Student: How can a minibinder cover a helical surface where exposed hydrophobic side chains lie among many acidic ones? The target is an HPt domain-containing protein from Paracoccaceae.

Target: MAAITRLEPSESIAVDCSAVATLFRTHGSLLAEDVLMGHVEQITDRIAALDAAIGTPGCAPIAETARMLSGLATEIGLTSLAHTLTAVAQAETAGNHAAVPALWNRVKRIGDLSLVRLWDMPQLRM

Starting binder: MRSGRRLSLEEIKERMEEIEERFKEAARERGEDRERALEEAEEIIEDLEEHFARYPGDRRLSRRLSAYRKFLNFVKR

Predicted structure:
């Protein structure tokens, strides 16, 4: 049996800390934190909903939802997640449905690793 | 968490920091160690959810706790 340890995606996890810093500078800490937490909730809820749809042919607007989530991820600096969500949307739009499951697994792995990075951001220190 | 009494802001912050440390631990672990970290985080989340049900008022902290719950549900799959 081949041992499956940690298979890292071919991309490193990139987080744009300046996006979060800009959000806080522009809106102040109360509003910015509220926006950021709302994005976390929306990203996690919508990825879970799409996960159910990925295995069902012709269901749900996968490309449109992935693009919207890519925008949310970009706004809070989750650059690797945003790029991978864009790749899902591009594959779906191009009719490359065979590529979508593998890209989606990558979204889930990158999402896990990316979202946890938010808890280390200095703007969120209590 | 002390049963029934209002926690101070500092006590709440310490618990939230522990939740975040358990999330980071879970991200770098697998199997039982990951499960244990997530269970520990969930216990604290539940305690704070009960606390905020009894002593509402700090919207910033309640919002953050809601985000912790959503993140936990996301990573437990």
């Amino acid at each position: 049996m081949a041992a499956i340890t940690r298979l890292e995606p071919s991309e490193s996890i990139a987080v744009d800390c300046s996006a979060v810093a800009t959000l806080f500078r522009t809106h102040g800490s109360l509003l910015a934190e509220d926006v950021l937490m709302g994005h976390v909730e929306q990203i996690t809820d919508r990825i879970a909903a799409l996960d159910a749809a990925i295995g069902t042919p012709g269901c749900a607007p996968i490309a449109e939802t992935a693009r919207m989530l890519s925008g949310l991820a970009t706004e809070i600096g989750l650059t690797s997640l945003a790029h991978t969500l864009t790749a899902v949307a591009q594959a779906e739009t191009a009719g490359n449905h065979a590529a979508v499951p593998a890209l989606w697994n990558r979204v889930k792995r990158i999402g896990d690793l990316s979202l946890v990075r938010l808890w280390d951001m200095p703007q969120l220190r209590m | 968490m002390r049963s029934g009494r209002r926690l101070s802001l500092e006590e709440i912050k310490e618990r939230m920091e522990e939740i975040e440390e358990r999330f980071k631990e879970a991200a770098r672990e697998r199997g039982e160690d990951r499960e244990r970290a997530l269970e520990e985080a969930e216990e604290i989340i539940e305690d704070l959810e009960e606390h905020f049900a009894r002593y509402p008022g700090d919207r910033r902290l309640s919002r953050r706790l809601s985000a912790y719950r959503k993140f936990l549900n996301f990573v437990k799959r």

Tutor: It has to bury the greasy patches without stranding the charges beside them. All structures and binding effects here are computed, not measured. Each candidate carries replacements in the binder and is compared with the template, the best design so far.

Student: What does Arg64Lys + Lys70Arg do in helix 3?

Tutor: Predicted binding is much weaker, so the template stays. Lys64 keeps the salt bridge to target Glu33 but loses arginine's packing against Leu124 and Met126. Arg70 bridges to target Glu41 as well as Asp45. The charges are unchanged, so side-chain shape probably matters, though either replacement could be responsible.

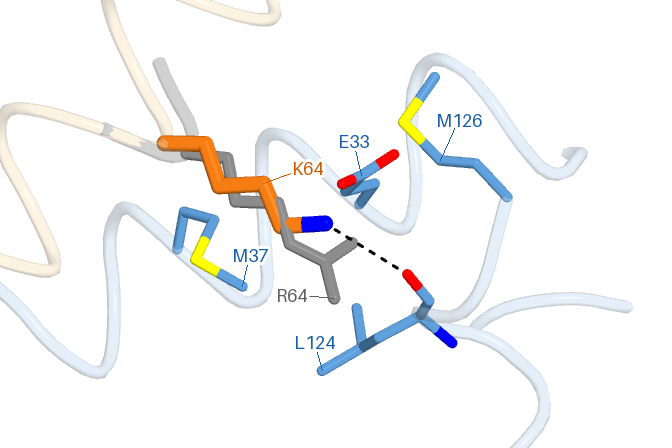
Arg64Lys near Glu33, Met37, Leu124 and Met126, with the old side chain gray, the new one orange and target residues blue. These views use one predicted model apiece and draw its polar contacts as dashes; the text goes by what most predictions agree on, which may be fewer bonds.

Student: And Asp58Ser + Arg77Leu, in a loop and at the tail?

Tutor: Predicted binding is stronger, and this becomes the template. Arg77 held a positive charge near target Lys108; leucine removes it and packs against Ala48, Asp51 and Lys108. That is the likelier cause, since position 58 has no steady contact either way.

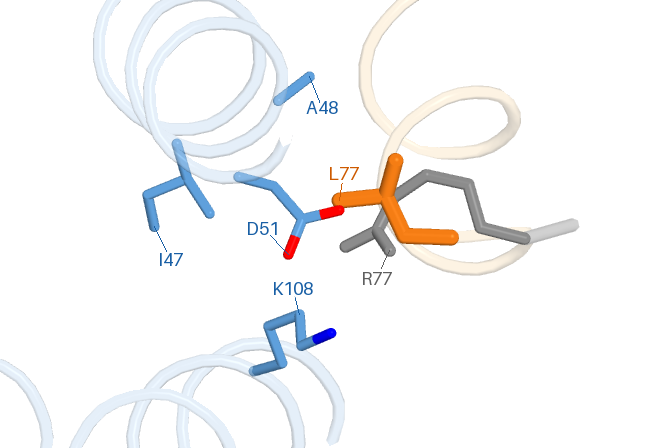
Arg77Leu beside target Ile47, Ala48, Asp51 and Lys108.

Student: What about Glu20Ile + Arg30Ser, in helix 1 and the following loop?

Tutor: The pair is expected to help, and both carry forward. Isoleucine, like glutamate, lies against target Trp119, but plausibly suits the ring better by bringing no charge. Position 30 stays off the interface, while binder Glu17 gains a hydrogen bond to the backbone of target Met126.

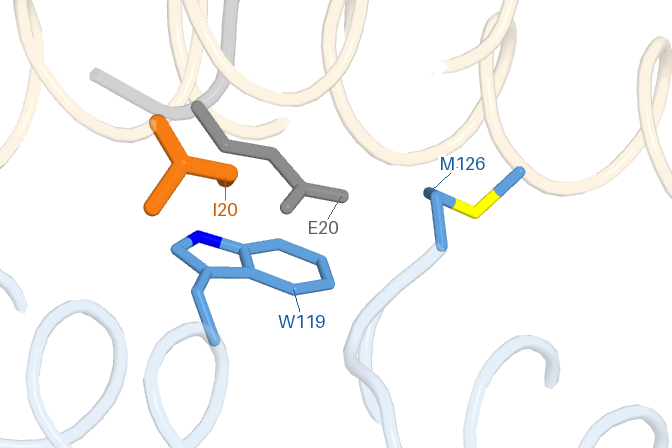
Glu20Ile with target Trp119 and Met126.

Student: How does Arg59Asp + Arg63Met fare in helix 3?

Tutor: It is expected to hurt. Arg59 paired with target Asp34, and Arg63 with Asp34 and Glu41. Met63 offers only packing against Asp34 and Met37, and Asp59 makes no steady contact. Stripping positive charge from this acidic patch may be the cost.

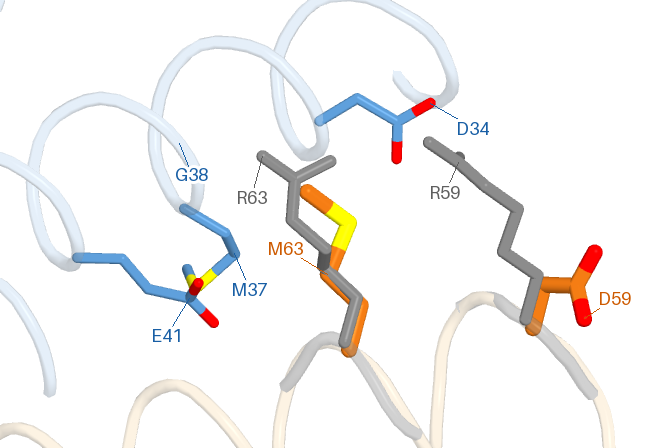
Arg63Met and Arg59Asp near target Asp34, Met37, Gly38 and Glu41.

Student: Glu29Tyr + Val75Thr?

Tutor: Predicted binding barely moves, so the template stands. Loop position 29 has no steady partner, and Thr75 only grazes target Asp112, where valine packed. That contact seems to contribute little.

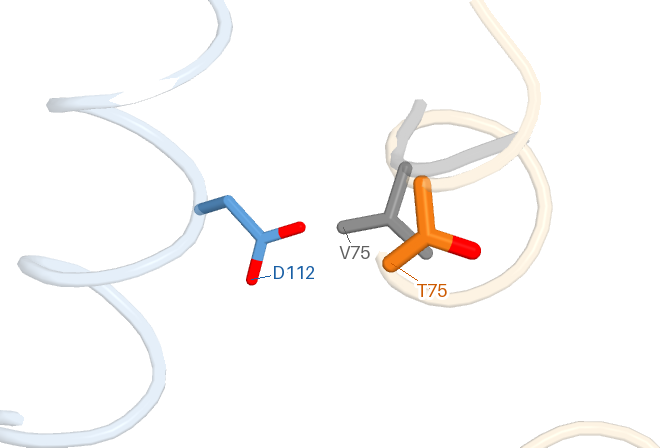
Val75Thr beside target Asp112.

Student: What happens with Arg60Phe + Phe74Trp in helix 3?

Tutor: Predicted binding is far weaker. Phe60 trades a salt bridge with target Glu33 for packing on Leu30 and Asp34. Trp74 keeps most of phenylalanine's neighbors, swapping target Asp112 for Leu115, but binder Leu77 loses touch with target Asp51 and Lys108. The larger ring may disturb the tail's fit.

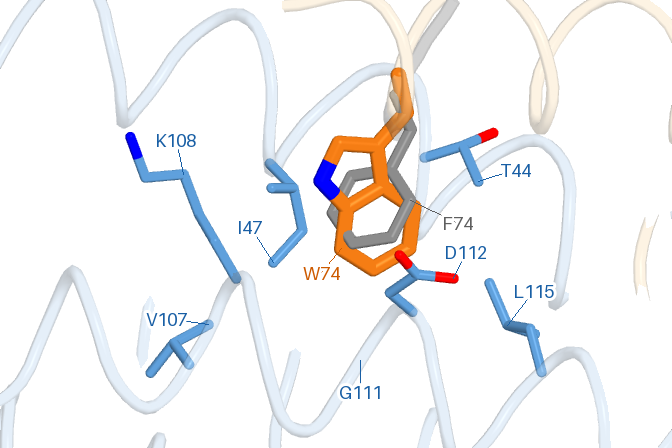
Phe74Trp among target Thr44, Ile47, Lys108, Gly111, Asp112 and Leu115.

Student: And Ala27Leu + Arg28Tyr in helix 1?

Tutor: This candidate is expected to hurt. Leu27 reaches beyond target Val116 to Asp112 and Leu113 and adds a backbone hydrogen bond to Arg109, while Tyr28 merely brushes the target. Binder Arg34 loses its salt bridge to target Asp112, which may offset the gains.

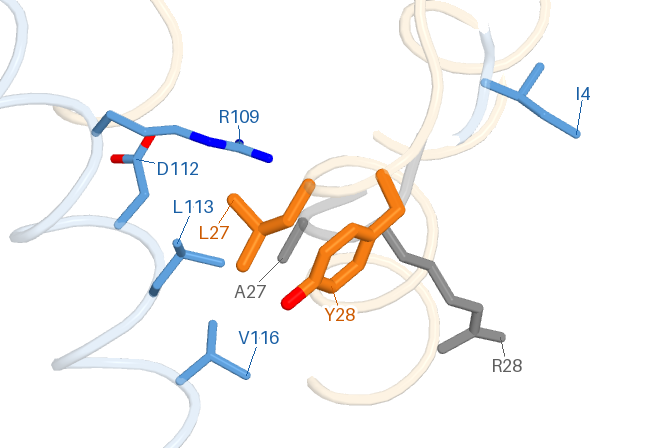
Ala27Leu and Arg28Tyr near target Ile4, Arg109, Asp112, Leu113 and Val116.

Student: What of Lys24Gln + Arg63Ala, in helices 1 and 3?

Tutor: Predicted binding is weaker. Gln24 still lies against target Val116 but gives up the salt bridge to Asp120, and Ala63 hardly reaches Asp34, Met37 or Glu41. Both remove charge pairs, so their shares cannot be separated.

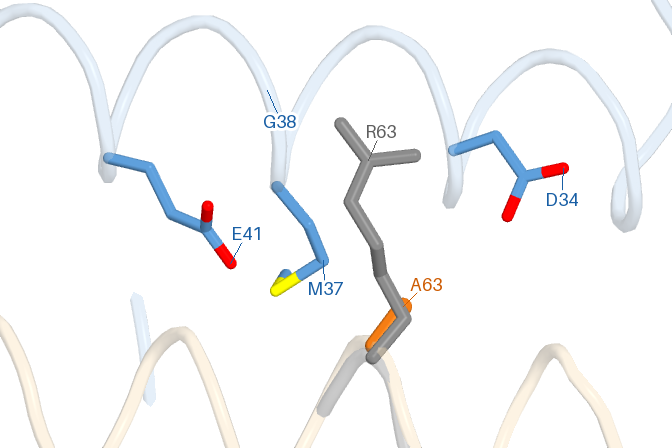
Arg63Ala facing target Asp34, Met37, Gly38 and Glu41.

Student: Ile20Tyr + Glu29Arg?

Tutor: Little change is predicted, and neither is kept. Tyrosine preserves the packing on target Trp119, reaches Arg125 and hydrogen-bonds to Asp120. Binder Arg64, however, now sits near the like charge of target Arg125, perhaps cancelling any benefit. Position 29 remains out of contact.

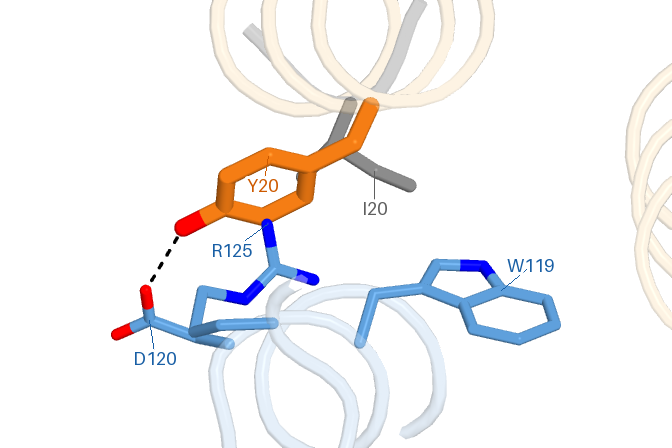
Ile20Tyr with target Trp119, Asp120 and Arg125.

Student: How about Ala27Ile + Arg63Asn?

Tutor: Binding is predicted to weaken. Ile27 makes the same contacts leucine did, and binder Arg34 again loses its bridge to target Asp112. The shorter, neutral Asn63 only skims target Asp34 and Glu41. Either loss could matter.

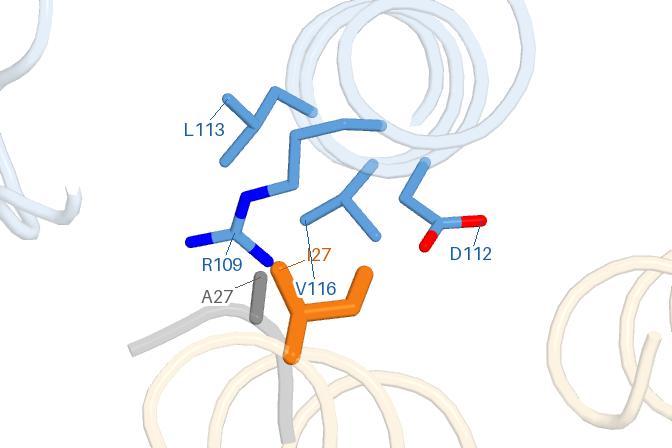
Ala27Ile near target Arg109, Asp112, Leu113 and Val116.

Student: And Lys13Arg + Arg63Tyr?

Tutor: The pair is expected to hurt. In helix 1, Arg13 rests on target Met126 just as lysine did. Tyr63 covers target Asp34, Met37 and Glu41 and hydrogen-bonds to the Gly38 backbone, but forms no salt bridges. That makes position 63 the likelier cause on this template.

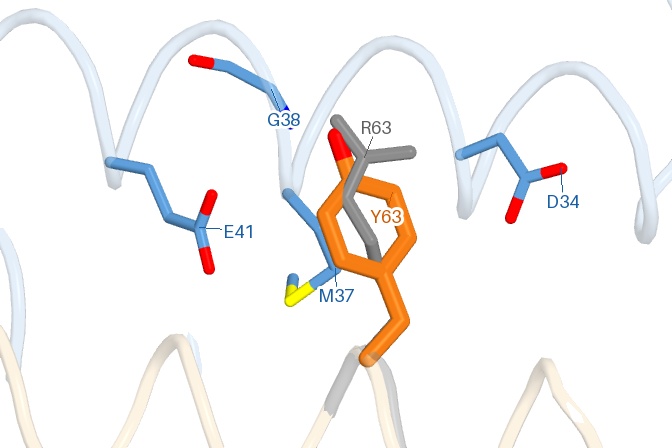
Arg63Tyr against target Asp34, Met37, Gly38 and Glu41.

Student: What does Phe71Leu + Phe74Ile do in helix 3?

Tutor: Predicted binding is much weaker. Phe71 spanned target Asp112, Leu115, Val116 and Trp119, whereas leucine retains only Leu115. Ile74 holds target Thr44 and Ile47 but loses Lys108, Gly111 and Asp112. These branched side chains apparently cannot cover what the flat rings did.

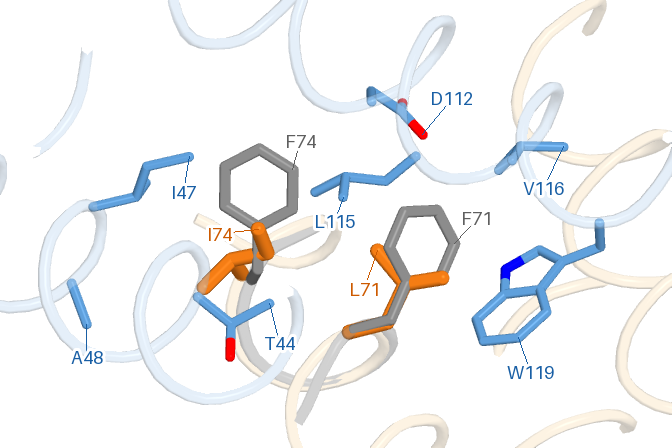
Phe74Ile and Phe71Leu near target Thr44, Ile47, Asp112, Leu115, Val116 and Trp119.

Student: Glu17Gln + Glu29Ser?

Tutor: Predicted binding is about the same, so the template stays. In helix 1, Gln17 loses glutamate's packing and backbone hydrogen bond with target Met126, suggesting that they are dispensable. Ser29 has no steady contact.

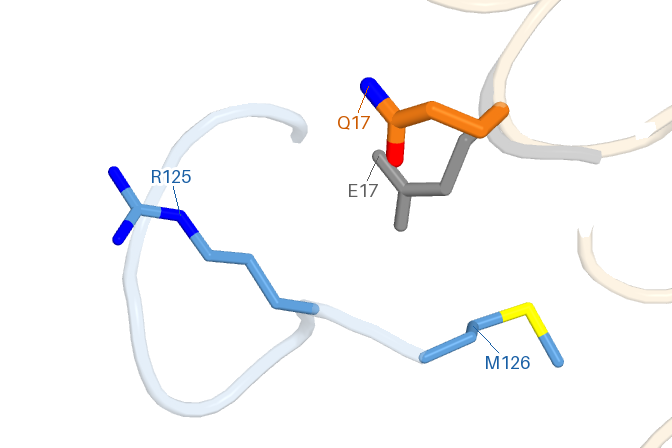
Glu17Gln near target Arg125 and Met126.

Student: What about Phe23His + Glu29Asn?

Tutor: No real difference is expected, and neither carries forward. Phe23, in helix 1, only grazed target Val116 and Trp119, and histidine just brushes Val116. With position 29 again out of contact, there was probably little to lose.

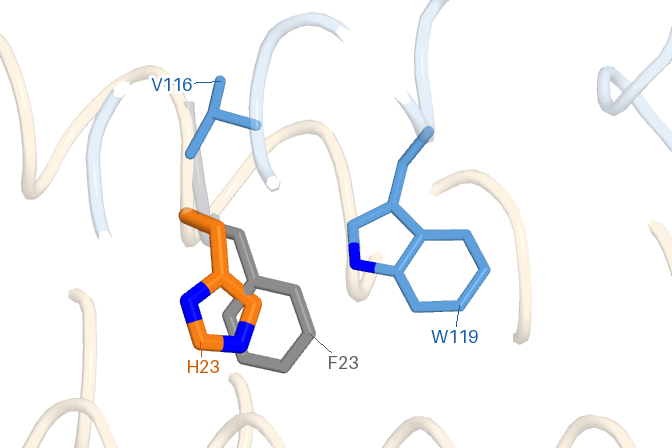
Phe23His beside target Val116 and Trp119.

Student: And Lys70His + Phe71His in helix 3?

Tutor: Predicted binding is stronger, making this the template. His71 keeps a flat ring against target Leu115 and Val116 while hydrogen-bonding to Asp112 and Trp119. His70 stays against target Glu41 and replaces the salt bridge to Asp45 with a hydrogen bond. Polar rings plausibly suit this mixed surface, though neither replacement is tested alone.

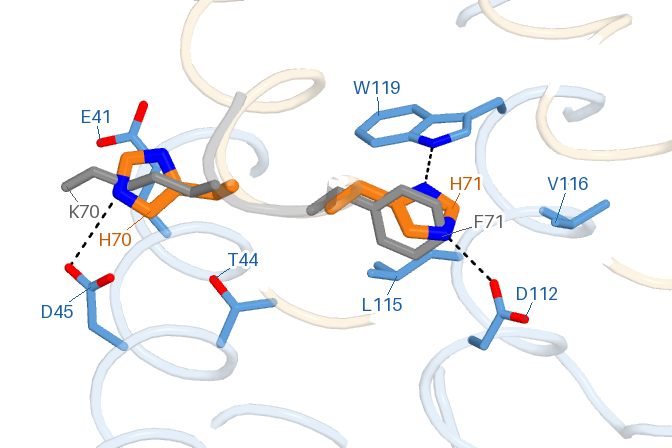
Phe71His and Lys70His with target Glu41, Asp45, Asp112, Leu115, Val116 and Trp119.

Student: How does Arg34Lys + Arg63Leu fare, in helices 2 and 3?

Tutor: Predicted binding is essentially unchanged, and the template holds. Lys34 loses the bridge to target Asp112, while Leu63 packs on target Asp34 and Met37 without arginine's salt bridges. The contacts don't explain this tolerance. It cautions against calling either arginine essential, although the template has changed.

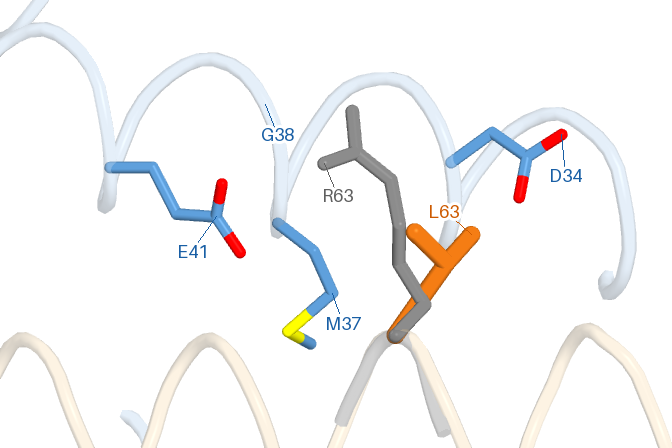
Arg63Leu near target Asp34, Met37, Gly38 and Glu41.

Student: Ala27Leu + Arg60Phe?

Tutor: It is expected neither to help nor to hurt, and isn't kept. Leu27 packs against target Asp112, Leu113 and Val116, which alanine only skimmed, while Phe60 exchanges target Glu33 for Leu30. Both appeared in candidates predicted to be weaker, so suspicion shifts toward their partners there, Tyr28 and Trp74, with the same caveat about templates.

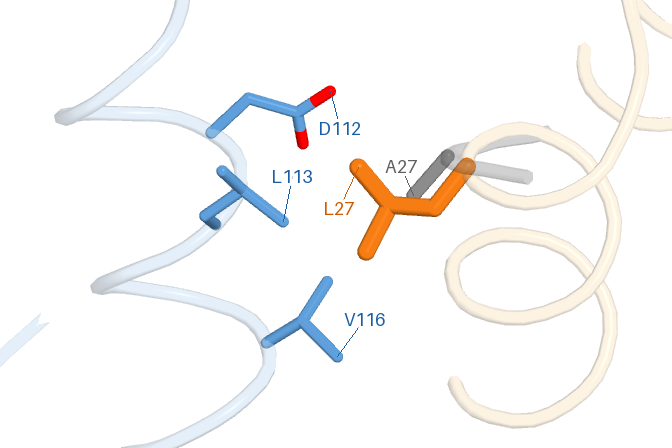
Ala27Leu against target Asp112, Leu113 and Val116.

Student: And Lys13Ile + Val75Asn?

Tutor: Predicted binding stays level, so the template remains. Ile13 rests on target Met126 as lysine did, and Asn75 loosens valine's contact with target Asp112. Both positions appear tolerant.

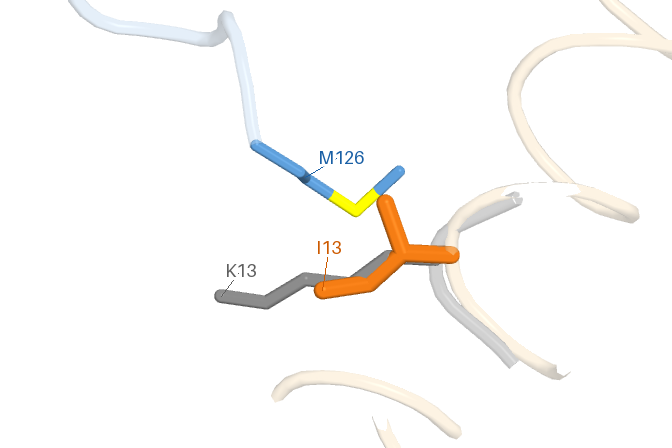
Lys13Ile beside target Met126.

Student: Which design comes out best overall?

Tutor: The one carrying Glu20Ile + Arg30Ser + Asp58Ser + Lys70His + Phe71His + Arg77Leu. Its predicted binding is far stronger than the starting binder's, and its interface is modelled with confidence.

Final binder: MRSGRRLSLEEIKERMEEIIERFKEAARESGEDRERALEEAEEIIEDLEEHFARYPGSRRLSRRLSAYRHHLNFVKL

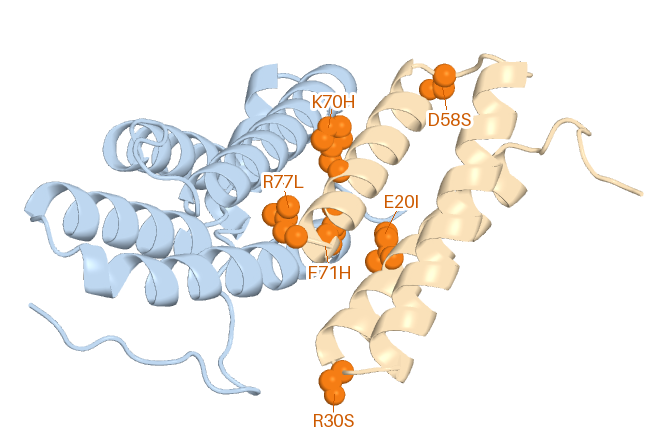
The whole final complex, with the target pale blue, the binder pale orange and side chains that differ from the start as orange spheres.

Student: So what does this target want from a binder?

Tutor: The predictions favor an interface carried by binder helix 3, with helix 1 alongside, though paired replacements leave individual credit uncertain. They favor flat rings at the center: Phe74 against target Thr44, Ile47 and Gly111, and His71 beside Leu115 and Val116, where it can also hydrogen-bond. Binder His70 suits target Asp45. Uncharged side chains fit at binder position 20, against target Trp119, and at 77, where leucine lies by target Lys108.

Around that center, they favor keeping binder Arg64, which combines charge pairing with packing, and more tentatively Arg59, Arg63 and Lys24 opposite the target's acids. Binder positions 13, 17, 23, 29 and 75 look forgiving. Avoid positive charge at 77, tryptophan at 74, replacing both central rings with branched side chains, and removing basic residues from several positions without compensating contacts.